Designing a minibinder against the transcriptional regulator MraZ

The target, MraZ from Bacteroidota: MGFFSGEYDCTVDAKGRMVLPARIKSNLPDIDAGNVVLTRGFESCIVLYSQTEFKKIYSKVSGLNEFSEEYRVFQRNFFRGINEVELDSNGRLLIPKMLMAHAQLEKDITVVGMGNRVEIWSPDLYQKFLIQDSSEFAQLAEKYLAPTKKE

The starting binder, 93 residues long: SELLEEARERLYEVAKKRGSNMLSEVRVVVRSVLEQAGSSTPELEKSILSIAVEIMKELGYSRKEILALMFSLIMVFVDFEDELEEEEEEEND

The site is mostly helical. Target F42, I57, Y71, V73 and F74 form a hydrophobic patch, bordered by charged residues including K56, K60, E69 and E70. The binder meets it mainly through helix 4, with help from helix 3. All structures and effects described here come from computational prediction, and real binding may differ. Each variant is compared with the reference, the best design so far.

1. What does L49E/E81R do to the starting binder? Predicted binding is much weaker, and the binder can no longer be placed reliably. Binder E81 had formed a salt bridge with target K60, which arginine would likely repel, while L49E puts a charge near hydrophobic target L64 and Y71.

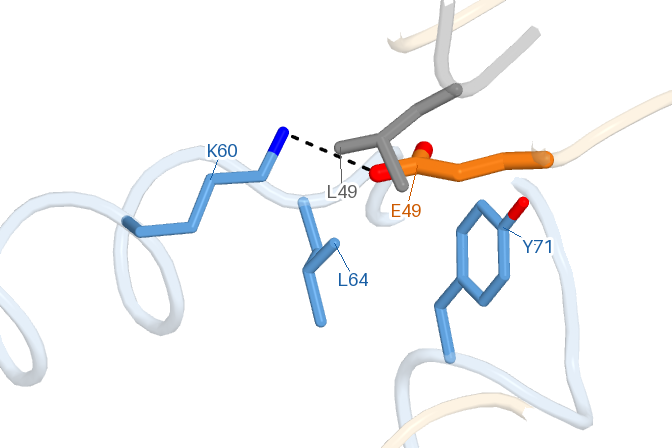
L49E with target K60, L64 and Y71; close-ups show old side chains in gray, new ones in orange and target residues in blue. Throughout, dashed lines are the polar contacts of just the one model drawn; a bond that most other predictions lack is treated as absent in the text.

2. How does A68L/D79A/E81R/E86P fare? Predicted affinity falls. Binder L68 rests against target F42, but D79A removes a hydrogen bond to target N116, and E81R sets a like charge beside target K60. The pose shifts, and binder E85 loses its salt bridge to target K56, perhaps because the neighboring proline disturbs helix 4.

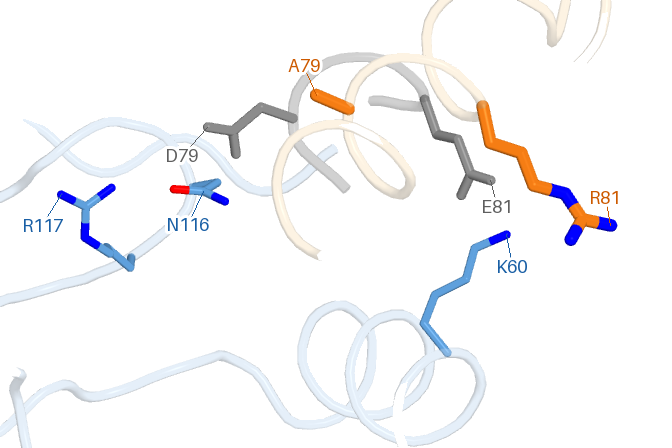
E81R/D79A with target K60, N116 and R117.

3. What follows from E45D/L49I/K57M/F77G? The predicted effect is negative. Binder D45 keeps the salt bridge to target K60, but F77G removes most of the packing that position 77 gave this lysine, and K57M gives up a salt bridge with target E70. These losses may outweigh new contacts, such as binder I49 against target L64.

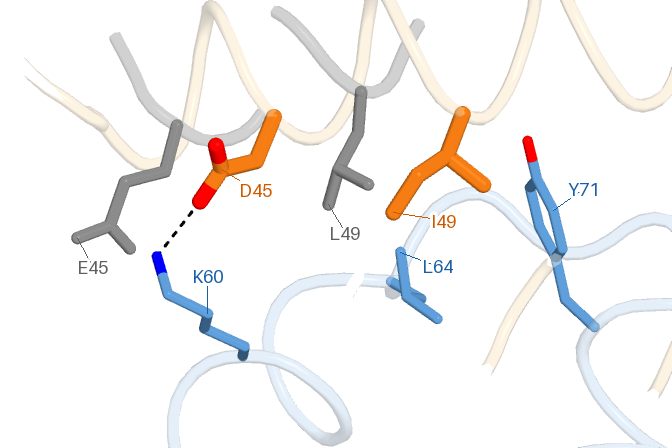
E45D/L49I with target K60, L64 and Y71.

4. What happens with K64R/D79N? Predicted binding is about the same. Binder position 64 makes no lasting contact either way, and binder N79 hydrogen-bonds to target N116 as the aspartate did, so its charge seems dispensable. The starting design remains the reference.

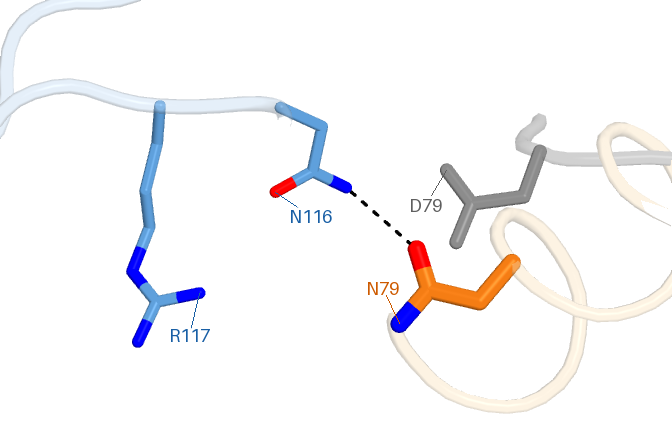
D79N with target N116 and R117.

5. How does A68K/F71M compare? It comes out ahead in the prediction and becomes the reference. Where binder A68 only grazed target F42, lysine lies against the ring and forms a salt bridge with target E43. Flexible binder M71 keeps the phenylalanine's contacts with target F42 and F74 and also reaches F78. Either mutation could account for the gain.

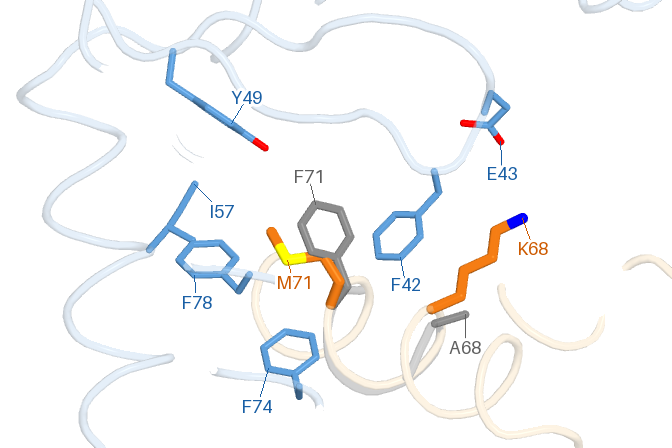
F71M/A68K with target F42, E43, F74, F78 and nearby residues.

6. What does K46Q/R63M do? Predicted affinity rises, and both mutations are carried forward. Binder position 46 moves its hydrogen bond from the backbone of target G63 to target Y71. R63M trades a salt bridge with target E69 for wider packing across target E69, E70 and V73. Binder I66 and L67 also gain contacts with target E70 and F42, respectively, suggesting a closer fit.

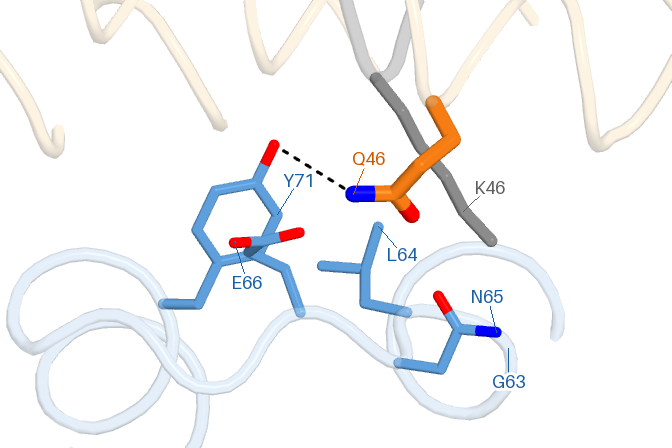
K46Q with target G63, L64, N65, E66 and Y71.

7. What comes of R27A/V33I/M75N/D79S? Predicted binding is stronger, making this the new reference. Binder M75 lay against target I57 and N116, whereas asparagine hydrogen-bonds to target N116 and contacts R117. D79S removes a negative charge near target E53, which may relieve repulsion. Binder positions 27 and 33 lie outside the interface, though no mutation's share is isolated.

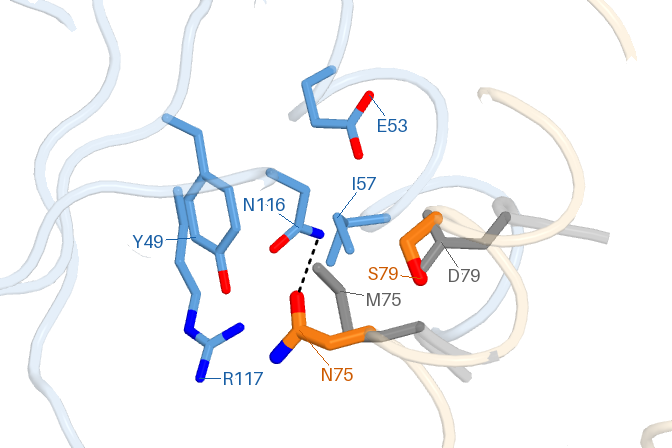
M75N/D79S with target Y49, E53, I57, N116 and R117.

8. Where does K64R/I66L/I74V/E81S land? It comes out behind in the prediction. E81S loses the salt bridge to target K60, a likely cost, since both earlier variants lacking this glutamate also did worse. In addition, I74V moves its packing from target I57 and K60 to V61 and F74, and I66L loosens contact with target E70.

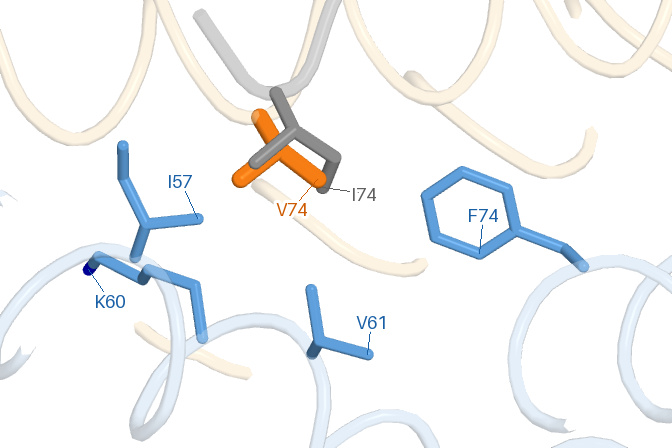
I74V with target I57, K60, V61 and F74.

9. What is the effect of G19S/E54D? Predicted affinity is essentially unchanged, and the reference stays. Binder position 19 is in a loop and 54 in helix 3, and neither engages the target consistently before or after.

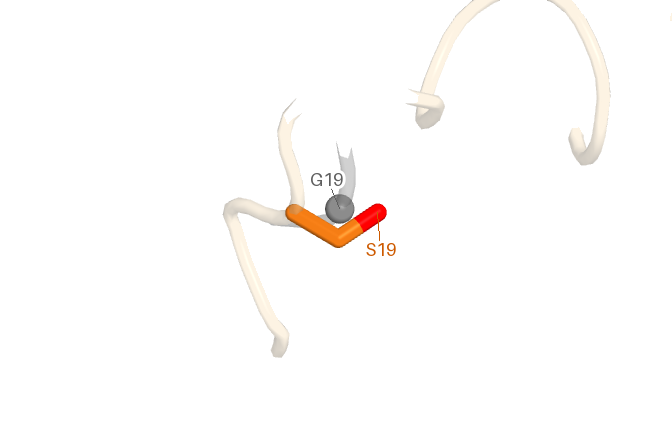
G19S, with no target residue near enough to draw.

10. How does Y12E/S20P/L49M/N75L turn out? The predicted effect is about neutral, so it is not adopted. Binder E12 and P20 stay off the target, and M49 meets target Y71 as leucine did. N75L exchanges contacts with target N116 and R117 for packing against target I57, suggesting that the asparagine's hydrogen bond is replaceable.

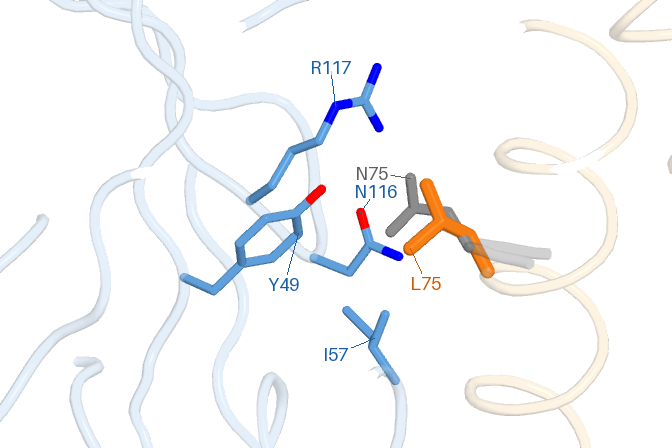
N75L with target Y49, I57, N116 and R117.

11. What happens with L49F/L67M? Predicted binding is weaker. Binder position 49 switches from target Y71 to L64, while binder M67 keeps target F42, V73 and F74 and adds E70. Binder M63 loses target E69, and binder N75 loses target R117. The bulkier ring or the longer methionine may be unsettling the fit.

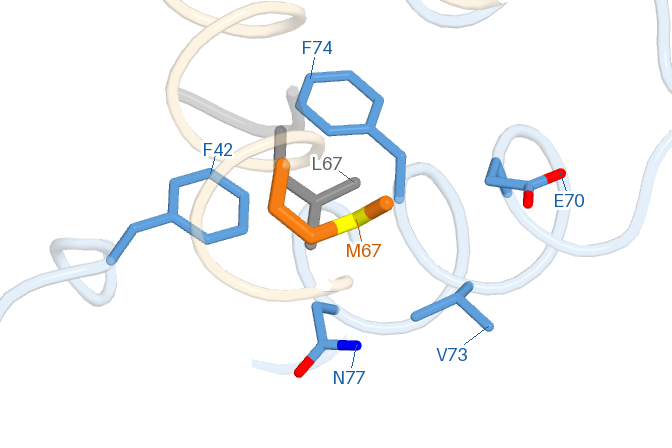
L67M with target F42, E70, V73, F74 and N77.

12. What does S50A/K57M/N75H/F77V bring? Predicted affinity falls. Binder H75 hydrogen-bonds to target Y49 instead of N116. K57M again removes the salt bridge to target E70, and the smaller binder V77 hardly reaches target K60. Variant 3 suffers similar losses, which points to binder positions 57 and 77 without separating them.

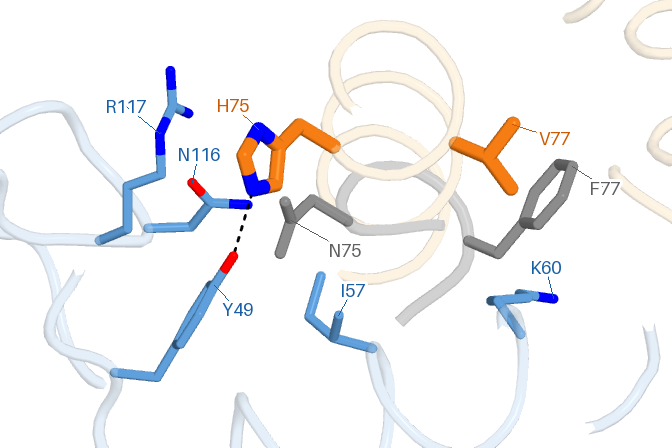
N75H/F77V with target Y49, I57, K60, N116 and R117.

13. How does M63R/L67D fare? The predicted effect is strongly negative. Binder L67 sat against target F42, V73 and F74. Aspartate gains a hydrogen bond to target N77 but holds a charge against both aromatic rings, probably at a high cost in lost hydration. M63R also gives up packing with target E69 and E70.

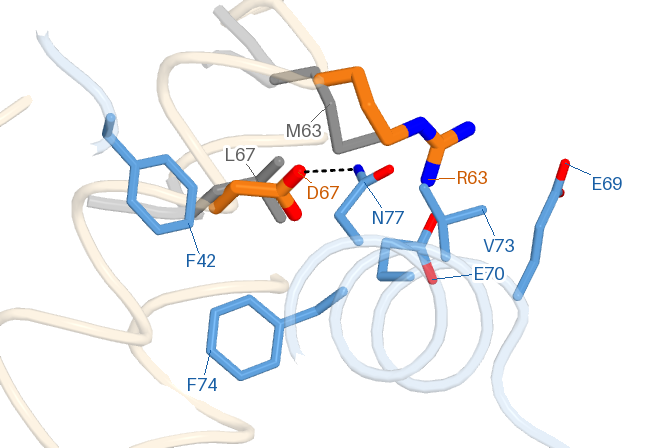
L67D/M63R with target F42, E69, E70, V73, F74 and N77.

14. What follows from I74W/N75V/D82Y/E85Y? Predicted affinity falls sharply, and no dependable pose emerges, so only the old contacts offer clues. Binder D82 and E85 both formed salt bridges with target K56, which tyrosines cannot replace. Tryptophan may also be too large for the space binder I74 filled beside target I57 and K60.

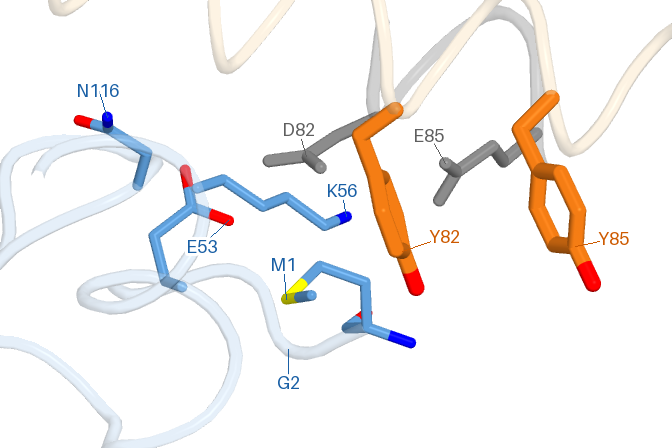
D82Y/E85Y laid onto the reference pose, with target M1, G2, E53, K56 and N116.

15. How does E45D/M71V compare? It comes out far behind in the prediction. Binder M71 spanned target F42, F74 and F78, but valine reaches only F74, probably leaving this aromatic pocket underfilled. Binder D45 keeps the salt bridge to target K60 but loses its packing there, which may add to the cost.

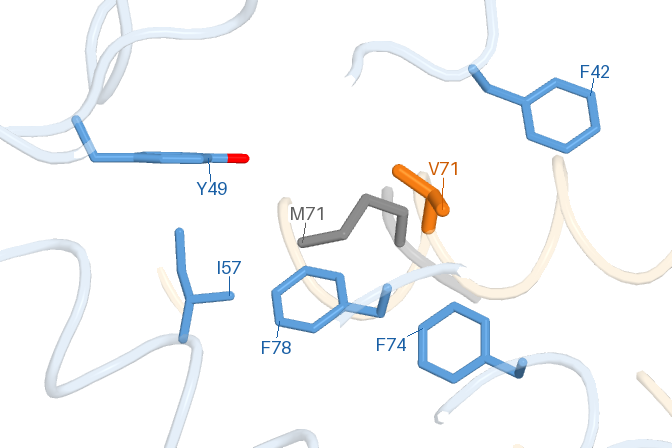
M71V with target F42, Y49, I57, F74 and F78.

16. What does E85Q/E86L do? Predicted binding holds about level, and the reference is kept. Binder position 86 only brushes target M1 in either form. E85Q drops a salt bridge to target K56 with little apparent penalty, perhaps because binder D82 still pairs with that lysine.

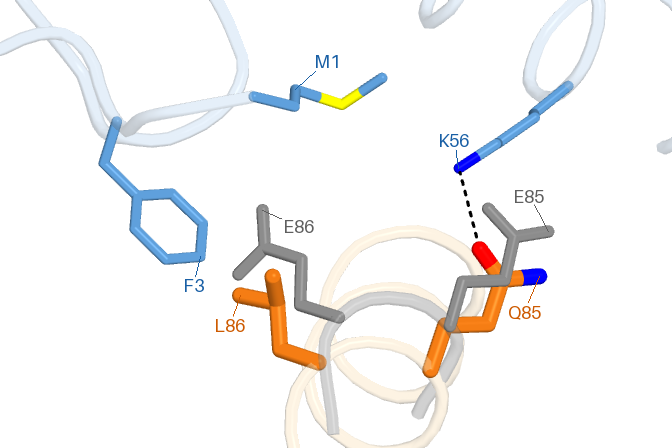
E85Q/E86L with target M1, F3 and K56.

17. What comes of L49F/I66M/F77R/E85D? Predicted binding is much weaker. Binder F49 again leaves target Y71 for L64, binder M66 scarcely meets target E70, and E85D loses the salt bridge to target K56. Binder R77 still lies against target K60 but brings a like charge. Several costs may be adding up.

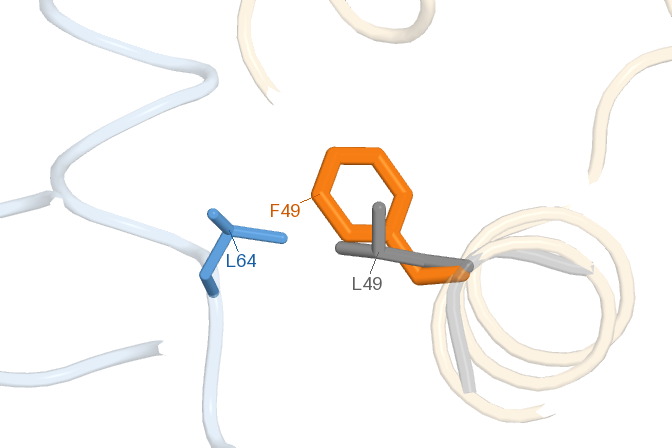
L49F with target L64, the old binder laid onto the new pose.

The best design is variant 7, which carries R27A/V33I/K46Q/R63M/A68K/F71M/M75N/D79S. Its predicted binding is much stronger than that of the starting design, and its interface is modelled with confidence.

Its sequence: SELLEEARERLYEVAKKRGSNMLSEVAVVVRSILEQAGSSTPELEQSILSIAVEIMKELGYSMKEILKLMMSLINVFVSFEDELEEEEEEEND

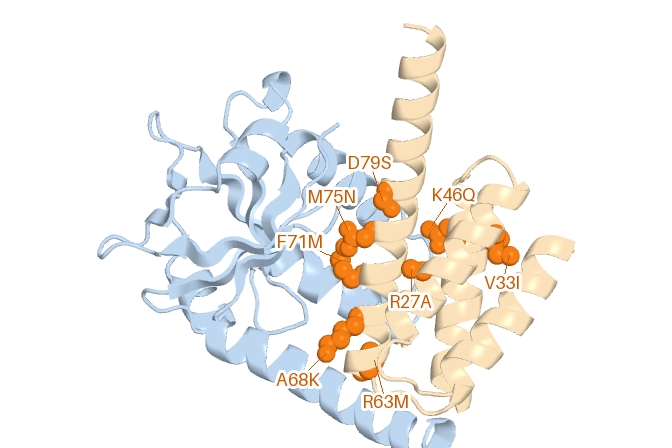
The whole final complex, with the target in pale blue, the binder in pale orange and side chains that differ from the start as orange spheres.

The predictions favor a hydrophobic face on binder helix 4, with L67, M70 and M71 covering the patch around target F42 and F74, and binder I74, F77 and V78 covering the area around target I57 and K60. Methionine appears to suit binder positions 63 and 71. Leucine or methionine fits at 49, and asparagine or leucine at 75.

Around this core, they favor complementary charges: binder E45 and E81 for target K60, binder K57 for target E70, binder K68 for target E43, and binder D82 for target K56. The best design has neutral polar side chains at 46 and 79, and the charge at 85 seems optional.

On the binder, the predictions argue against acids at 49 or 67, positive charges at 77 or 81, short side chains at 71 or 77, and bulky aromatics at 49 or 74. Because every variant combines mutations, these single-position preferences remain inferences.